The surface this binder covers is a largely helical patch on a STAS/SEC14 domain-containing protein from Pontibacter, where small hydrophobic side chains lie among polar and charged ones. The binder is an antibody Fv. All structures and binding effects described here come from prediction, not measurement.

Target sequence: MIIENPVLRLDYNPATDVLHVEWPDVKEYTVAEAEYAIESIVSTLRLYDIKYLLADTRKGVVEIPQERYKTIITNFAVSLVATRVRKLARVVPDLSLRAQAIQEVKQETQLKVEIQTFMNVEEATQWLTA

Starting binder: VH: EVQLVQSGAEVKKPGESLKISCKGSGYSSDGVFIGWVRQMPGKGLEWMGMIYLSISLTYYSEKFKVQVTISADKSISTAYLQWSSLKASDTAMYYCARAYLFEGLKYDYWGQGTLVTVSS VL: DIVMTQTPLSLSVTPGQPASISCRSSQSLVQGNGNNALHWYLQKPGQSPQLLIYEASNRASGVPDRFSGSGSGTDFTLKISRVEAEDVGVYYCMQMFVGDSTFGQGTKVEIK

Structure prediction before any mutation:
């Protein structure tokens, strides 16, 4: 089920309870666009009581300054606390991409969500639903 | 120096609306939560909820989530606690407090309190 | 909901003697980084609460070294090695996660 959104691609599969989010290119991301994207994801997770989140960031993370990236993922991590998400699969073009910032934010926000990183959607989906 | 300054004491009647404020200074809003804490006369502290200023995301205690509205205007570093219809049981001292995510999540600075009295 | 239970609810202490306050949570407060999301506050008569101990065992800035905190998981203790007249007030433990916080009932400390 595609959920139309001007900033993100949201594809929810009720049979697997997986929300596939295609994360936009954040190098031109305004604070207002970040707020809107986070609200959209959180609203969707709450509306359908979603347990499994697939964040596809392959298109969106090429040239983001470290401080801006950390701010964006911090806001996202804080908003996930307001949901019932159990597992988050990150899909990235490179397994080392932003790994330190992710670990720092996970510790600072005290997420109780299982988080793993993958390079393709197929493996990520298998892990989410296992 | 971090400071939280709350609006002045209020005397209200049941059924009236009220919005009290907590203005922060000495810090940027990035990574900051403002919490609201109730203390009824002669009673202990009760956490009501908090707002994450960066994106105006609110969290409520189950007890308070239908009783009050927490909001903020981050352009002036001000958080608000609001009732649409006050009850006599809302008579209490209300504190705001700041937590900074990146220094451990704890209320390290507190406002002076706003006394709200609701009586006929 | 995480329930926080303090014991005792009241202490009457001779000046210079030690005091100990217990706090128990209904769930583990251990965070992913190994720290505990447990803090202690003191509310002196007529004042706002003030941070005393954070993350179970760290003293906040300006807090005398006669105050110490210990414990992990679900059981925590605040100790005052030598109670002074200025230590009178109500002590609260508090758990704090993003979006989920609870105070204990409070422990009133008085001088005999």
């Amino acid at each position: 089920m595609i959920i139309e959104n001007p900033v993100l691609r949201l594809d929810y599969n009720p049979a697997t309870d997986v929300l596939h989010v295609e994360w936009p290119d954040v190098k031109e991301y305004t604070v207002a666009e970040a707020e809107y994207a986070i609200e959209s994801i959180v609203s969707t997770l709450r509306l359908y009581d979603i347990k499994y989140l697939l964040a596809d960031t392959r298109k969106g993370v090429v040239e983001i300054p470290q401080e801006r990236y950390k701010t964006i993922i911090t806001n996202f991590a804080v908003s996930l606390v307001a949901t019932r998400v159990r597992k988050l699969a990150r899909v990235v073009p490179d397994l080392s991409l932003r790994a330190q910032a992710i670990q720092e934010v996970k510790q600072e926000t005290q997420l109780k969500v299982e988080i793993q990183t993958f390079m393709n959607v197929e493996e990520a989906t298998q892990w989410l639903t296992a | 120096e971090v400071q939280l300054v709350q609006s002045g004491a209020e005397v209200k009647k049941p059924g009236e609306s009220l919005k009290i404020s907590c203005k922060g200074s000495g810090y940027s809003s990035d990574g900051v939560f403002i919490g609201w804490v109730r203390q009824m006369p002669g009673k202990g502290l009760e956490w009501m909820g908090m707002i994450y200023l960066s994106i105006s995301l609110t969290y409520y205690s189950e007890k308070f989530k239908v009783q009050v509205t927490i909001s903020a205007d981050k352009s002036i570093s001000t958080a608000y606690l609001q009732w649409s219809s006050l009850k006599a049981s809302d008579t209490a001292m209300y504190y705001c407090a700041r937590a900074y995510l990146f220094e451990g999540l704890k209320y390290d600075y507190w406002g002076q309190g706003t006394l709200v009295t609701v009586s006929s | 909901d995480i329930v926080m239970t303090q014991t005792p609810l009241s202490l009457s202490v001779t000046p210079g003697q030690p005091a100990s306050i217990s706090c128990r949570s209904s769930q583990s407060l251990v965070q992913g980084n190994g720290n505990n999301a447990l803090h202690w506050y003191l509310q002196k008569p007529g004042q706002s609460p003030q941070l005393l101990i954070y993350e179970a065992s760290n003293r906040a800035s300006g807090v005398p070294d006669r105050f110490s905190g210990s414990g992990s998981g679900t059981d925590f203790t605040l100790k005052i090695s030598r109670v002074e007249a200025e230590d009178v007030g109500v002590y609260y433990c508090m758990q704090m996660f993003v979006g989920d916080s609870t105070f204990g009932q409070g422990t009133k400390v008085e001088i005999k």

Binder residues are marked heavy or light and numbered sequentially along each chain; unmarked residues belong to the target. At the start, heavy CDR-H1 and CDR-H2 cover Asn75, Val78, Ser79 and Ala82, while CDR-H3 meets Thr74, Glu108 and Thr109. The light chain touches Val81 and Gln110. Each mutant is built on and compared with the baseline, the best design so far, and its substitutions are kept only if it becomes the new baseline.

Q: Is threonine in place of heavy Ile55, with leucine in place of light Phe97, favourable for binding?

A: No, it is predicted to be very unfavourable. Heavy Ile55 in CDR-H2 rests against Asn75, and light Phe97 in CDR-L3 grazes Lys112. The mutant cannot be placed reliably on the target, so its contacts offer no explanation.

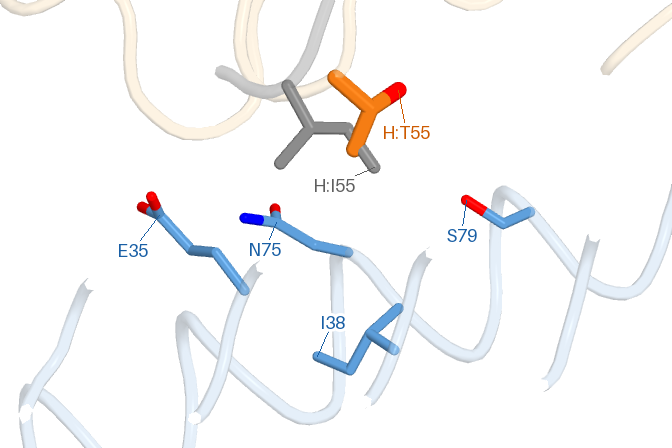
Threonine (orange) in place of heavy Ile55 (gray), with target Glu35, Ile38, Asn75 and Ser79 in blue. The close-ups each come from a single predicted structure, whose polar contacts are dashed; the discussion ignores those that don't recur across predictions.

Q: Does lysine in place of light Asn35, with isoleucine in place of light Val98, compromise binding?

A: No, predicted binding improves, and this becomes the baseline. Light Val98 touches only Val81; isoleucine, one carbon larger, also reaches Val78 and Thr109, and its backbone hydrogen-bonds to Gln110. Light Gln31 and the light Met96 backbone gain hydrogen bonds to Gln110 too. Light position 35 makes no lasting contact before or after, so fuller hydrophobic packing is a plausible cause, though neither substitution is tested alone.

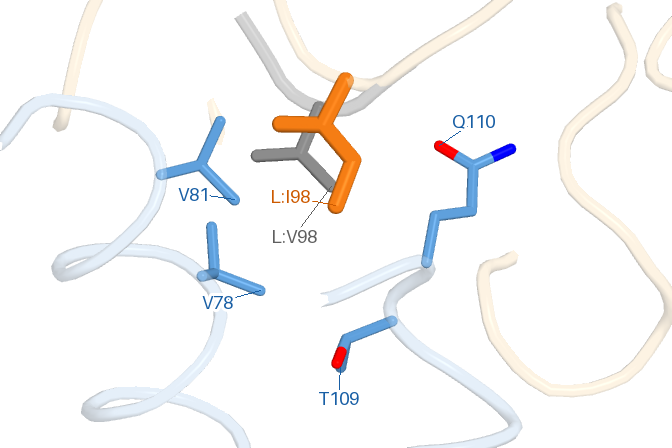
Isoleucine in place of light Val98, with target Val78, Val81, Thr109 and Gln110.

Q: If I order methionine in place of both heavy Phe33 and light Ile98, should I expect better or worse binding?

A: Far worse, by prediction. Both original residues touch Val78, and the mutant has no dependable pose. Flexible methionines may brace that valine less well than a ring and a branched side chain.

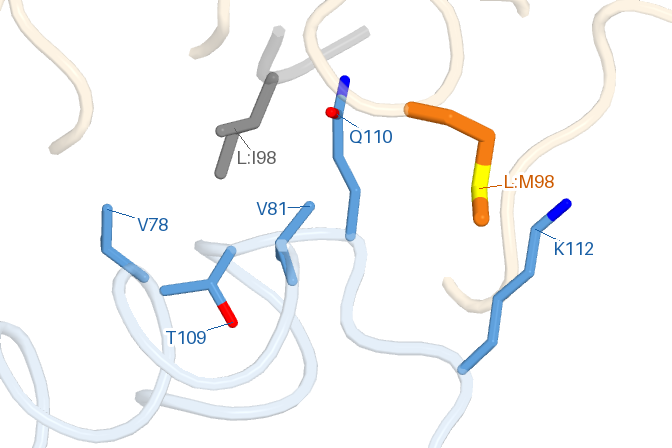
Methionine in place of light Ile98, laid onto the earlier pose, with target Val78, Val81, Thr109 and Gln110.

Q: How does leucine in place of heavy Ser29, with tyrosine in place of light Gln31, affect the bound state?

A: The modelled bound state is stabilised, and both join the baseline. In CDR-L1, tyrosine gives up glutamine's hydrogen bond to Gln110 but still lies against it. Heavy position 29 has no steady contact in either form. Elsewhere, heavy Ser54 gains a hydrogen bond to Asn75, heavy Phe102 reaches Lys70 and light Phe97 meets Gln110, so the benefit may be indirect.

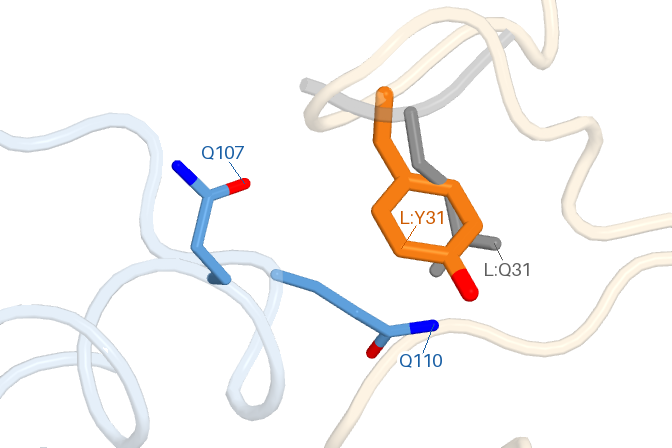
Tyrosine in place of light Gln31, with target Gln107 and Gln110.

Q: Is methionine in place of heavy Phe33, with histidine in place of heavy Ile55, deleterious?

A: Yes, severely so in the prediction. The originals pack against Val78 and Asn75 respectively, and no trustworthy pose emerges without them. Methionine at heavy position 33 is suspect again, but histidine may share the blame.

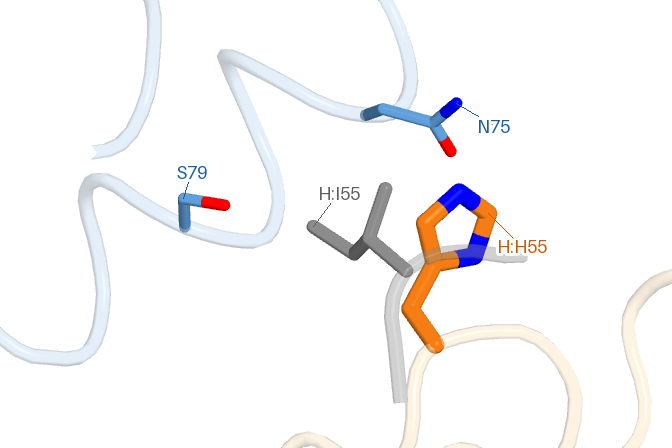
Histidine in place of heavy Ile55, with target Asn75 and Ser79.

Q: Could you say whether serine in place of heavy Asp30, with tryptophan in place of heavy Phe33, is favourable?

A: It is computed to be very unfavourable. In CDR-H1, heavy Asp30 only brushes Thr71, while heavy Phe33 sits on Val78. Tryptophan may be too bulky there, but the mutant's placement is too uncertain to tell.

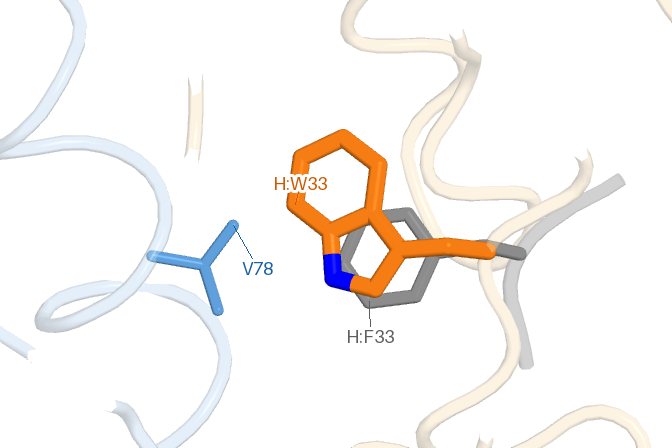
Tryptophan in place of heavy Phe33, with target Val78.

Q: Does threonine in place of heavy Asp30, with phenylalanine in place of heavy Tyr59, compromise binding?

A: No, it is a predicted improvement and becomes the baseline. Where aspartate scarcely reaches Thr71, threonine hydrogen-bonds to it and packs against Thr71 and Thr74; its hydroxyl and methyl plausibly suit their similarly mixed chemistry. Phenylalanine loses tyrosine's hydrogen bond to the Val78 backbone but keeps the packing there and adds Val81. Heavy Leu57 loses its contact with Ser79.

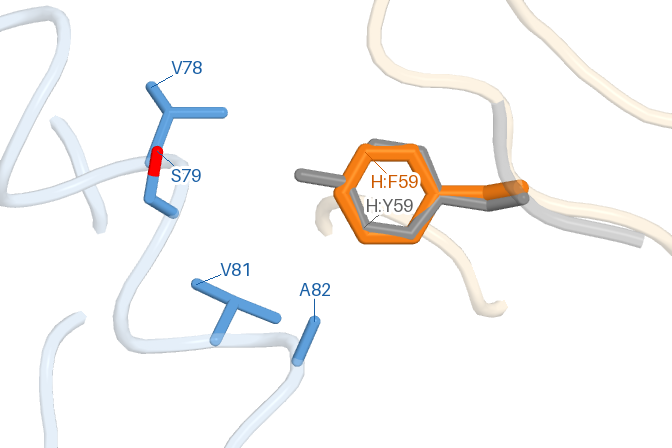
Phenylalanine in place of heavy Tyr59, with target Val78, Ser79, Val81 and Ala82.

Q: Suppose I order histidine in place of both heavy Ser54 and light Ile98. Is binding better or worse?

A: Predicted binding drops sharply. Heavy His54 touches Thr71 and Asn75 but lacks serine's hydrogen bond. Light His98 leaves Val78, Val81 and Thr109 to bond with the backbone of Gln110 and Lys112, suggesting that a polar ring suits the valines poorly. The binder shifts, losing a salt bridge that light Lys35 makes with Glu108 in the baseline.

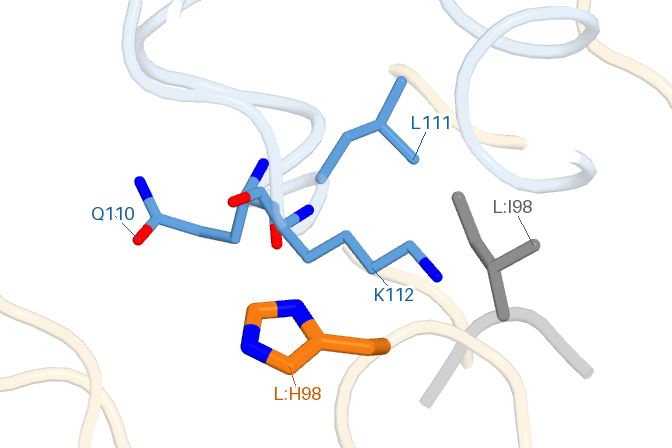
Histidine in place of light Ile98, the old binder laid onto the new pose, with target Gln110, Leu111 and Lys112.

Q: Is glutamate in place of heavy Phe102, with tyrosine in place of light Ile98, deleterious?

A: Yes, the computed loss is large. Heavy Phe102 in CDR-H3 spans Lys70, Thr74 and Glu108. Glutamate forms a salt bridge with Lys70 but sits near Glu108, which probably repels it. Light Tyr98, perhaps too large for isoleucine's site, merely skims Val81. The binder moves, and heavy Thr30 loses both target threonines.

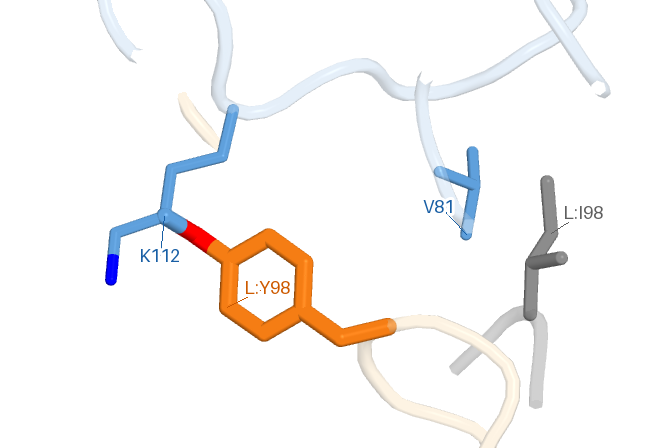
Tyrosine in place of light Ile98, the old binder laid onto the new pose, with target Val81 and Lys112.

Q: May I ask whether arginine in place of heavy Tyr52, with isoleucine in place of heavy Ser54, is favourable?

A: The prediction is strongly unfavourable. Both original CDR-H2 residues hydrogen-bond to Asn75, and the tyrosine also packs against Asn75 and Val78. No reliable pose is found, possibly because Asn75 loses both polar partners.

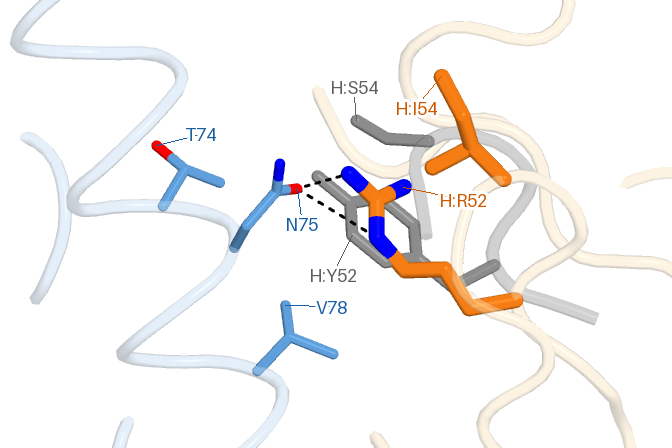
Arginine in place of heavy Tyr52 and isoleucine in place of heavy Ser54, with target Thr74, Asn75 and Val78.

Q: Does asparagine in place of heavy Ser54, with valine in place of light Ile98, compromise binding?

A: Yes, greatly, according to the model. Asparagine keeps a hydrogen bond to Asn75, but valine retains only Val81, giving up Val78, Thr109 and the backbone bond to Gln110. Heavy Thr30 also loses Thr74. Isoleucine's extra carbon seems important, though asparagine may contribute to the loss.

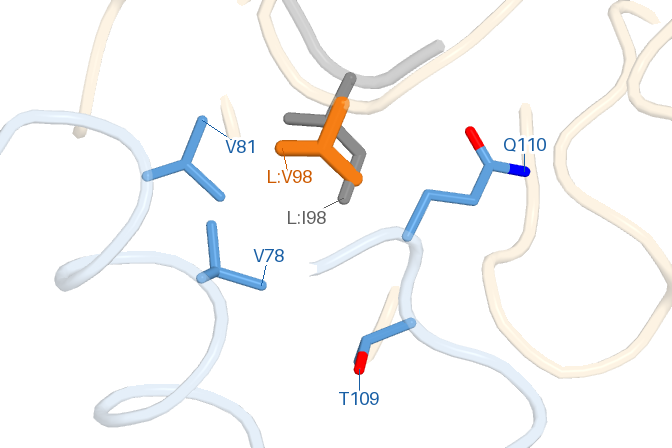
Valine in place of light Ile98, with target Val78, Val81, Thr109 and Gln110.

Q: I'm considering valine in place of heavy Leu57, with leucine in place of heavy Phe102. Would it bind better or worse?

A: Worse; predicted binding drops. Heavy Leu57 lies against Val78 in the baseline, whereas the shorter valine just grazes Ser79 and Ala82. Heavy Leu102 keeps Glu108 but misses Lys70 and Thr74, so both replacements appear to lack reach. Heavy Phe59 gains Ala82, but heavy Thr30 loses its contacts.

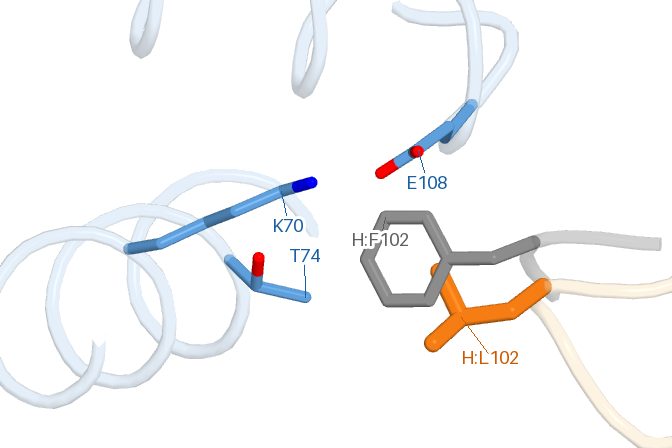
Leucine in place of heavy Phe102, with target Lys70, Thr74 and Glu108.

Q: How would you characterise the impact of threonine in place of heavy Ile55, with isoleucine in place of light Tyr31?

A: The modelled bound state is destabilised. The two positions still touch Asn75 and Gln110 respectively, so their own contacts do not explain it. The losses lie elsewhere: heavy Thr30 gives up its Thr71 hydrogen bond and Thr74 packing, and light Lys35 its salt bridge.

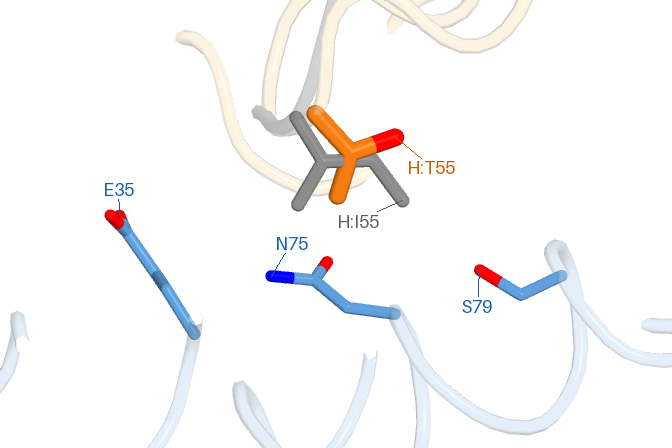
Threonine in place of heavy Ile55, with target Glu35, Asn75 and Ser79.

Q: Is tyrosine in place of heavy Thr30, with alanine in place of heavy Phe33, deleterious?

A: Yes, it is predicted to be highly deleterious. Tyrosine touches Thr71 but loses the hydrogen bond and Thr74, while alanine seems too short to reach Val78. The binder repositions, and heavy Phe59 also leaves Val78.

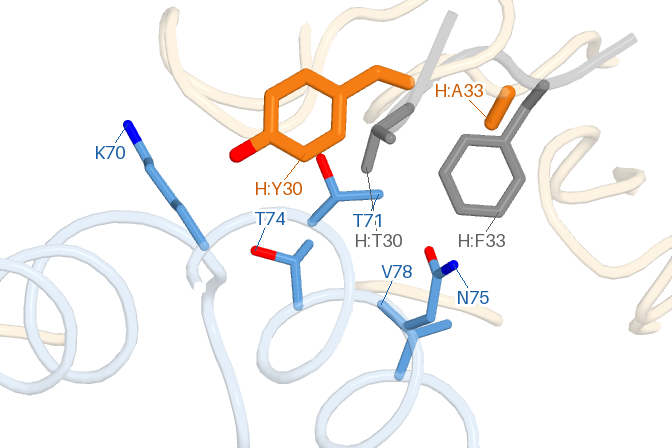
Tyrosine in place of heavy Thr30 and alanine in place of heavy Phe33, with target Thr71, Thr74 and Val78.

Q: Is glutamine in place of heavy Leu57, with lysine in place of heavy Phe102, a favourable change?

A: No, computed binding is far weaker. Glutamine leaves Val78 and hardly meets Ala82. Lysine, despite its complementary charge, only brushes Glu108 and loses Lys70 and Thr74. The pose changes and heavy Thr30 disengages. Flexible polar side chains seem poor replacements for hydrophobic bulk here.

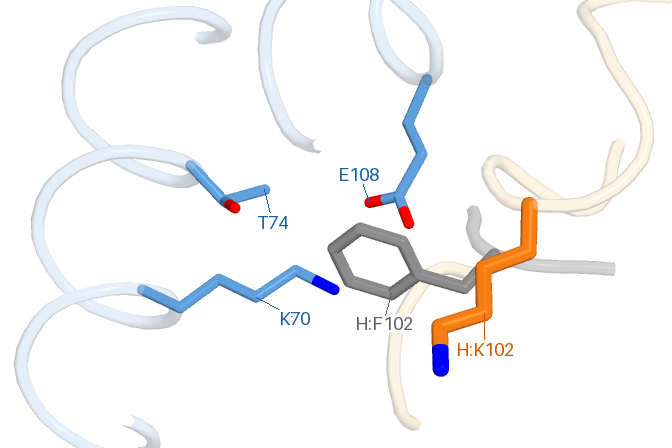
Lysine in place of heavy Phe102, with target Lys70, Thr74 and Glu108.

Q: Does valine in place of heavy Leu57, with tryptophan in place of light Phe97, compromise binding?

A: Yes, predicted binding weakens. Tryptophan keeps Gln110 and adds Lys112, but valine again loses Val78. Heavy Phe59 and heavy Phe102 gain Ala82 and Thr109 respectively, while heavy Thr30 loses its hydrogen bond and heavy Leu101 leaves Glu108. The new contacts apparently do not repay those lost.

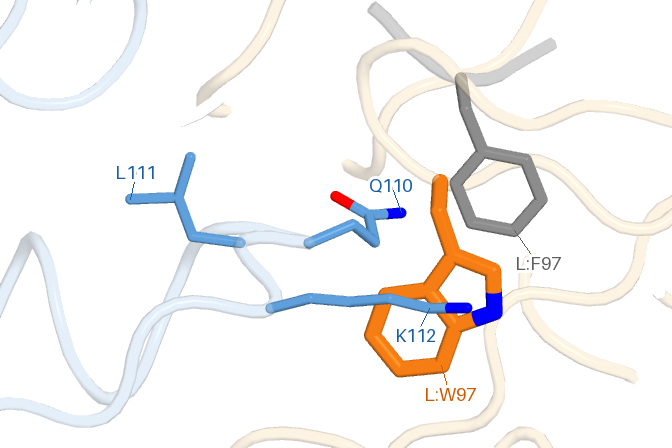
Tryptophan in place of light Phe97, with target Gln110, Leu111 and Lys112.

Q: Would a mutant with lysine in place of heavy Leu57 and valine in place of light Ile98 bind better or worse?

A: Much worse, by prediction. Both original side chains touch Val78, and the mutant has no credible pose. Adding charge on one side of that valine while trimming the other probably disrupts its hydrophobic cover.

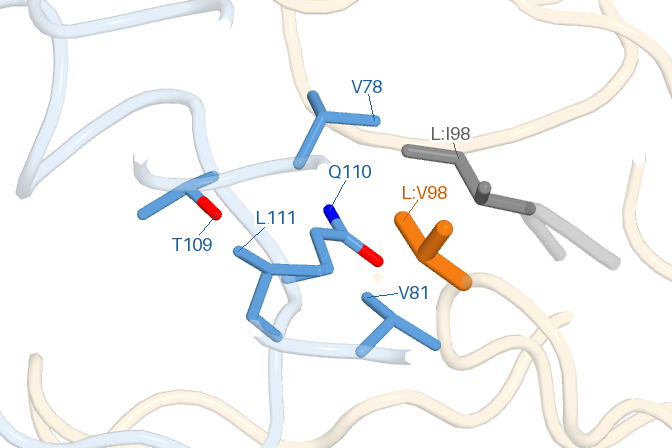
Valine in place of light Ile98, with target Val78, Val81, Thr109, Gln110 and Leu111.

The best design overall is the seventh mutant, predicted to bind far better than the start and modelled with a confident interface. It carries heavy Leu29, Thr30 and Phe59, and light Tyr31, Lys35 and Ile98.

Final binder: VH: EVQLVQSGAEVKKPGESLKISCKGSGYSLTGVFIGWVRQMPGKGLEWMGMIYLSISLTFYSEKFKVQVTISADKSISTAYLQWSSLKASDTAMYYCARAYLFEGLKYDYWGQGTLVTVSS VL: DIVMTQTPLSLSVTPGQPASISCRSSQSLVYGNGKNALHWYLQKPGQSPQLLIYEASNRASGVPDRFSGSGSGTDFTLKISRVEAEDVGVYYCMQMFIGDSTFGQGTKVEIK

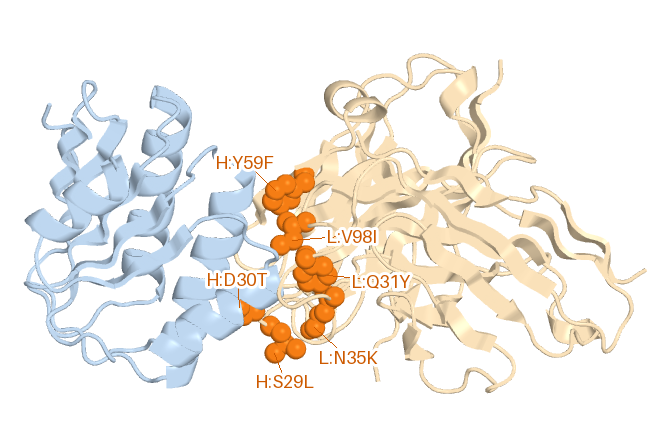
The whole final complex, with the target pale blue, the binder pale orange and side chains that differ from the start as orange spheres.

Because the substitutions come in pairs, the preference at any one position is an inference. The predictions favour a hydrophobic cover over Val78 and Val81, made of phenylalanine at heavy positions 33 and 59, leucine at heavy 57 and isoleucine at light 98. Beside it, they favour hydroxyl-bearing partners for the polar helix residues: heavy Thr30 for Thr71, and heavy Tyr52 and Ser54 for Asn75, with heavy Ile55 packed alongside. An aromatic ring at heavy 102 spans Lys70, Thr74 and Glu108, while heavy Leu101 and positively charged light Lys35 also engage Glu108. Gln110 is held by the rings of light Tyr31 and Phe97 and by the CDR-L3 backbone.

The predictions disfavour mutants that shorten, enlarge or add charge to these side chains around Val78, put either charge at heavy 102, or gain peripheral contacts while pulling heavy Thr30 away from Thr71 and Thr74.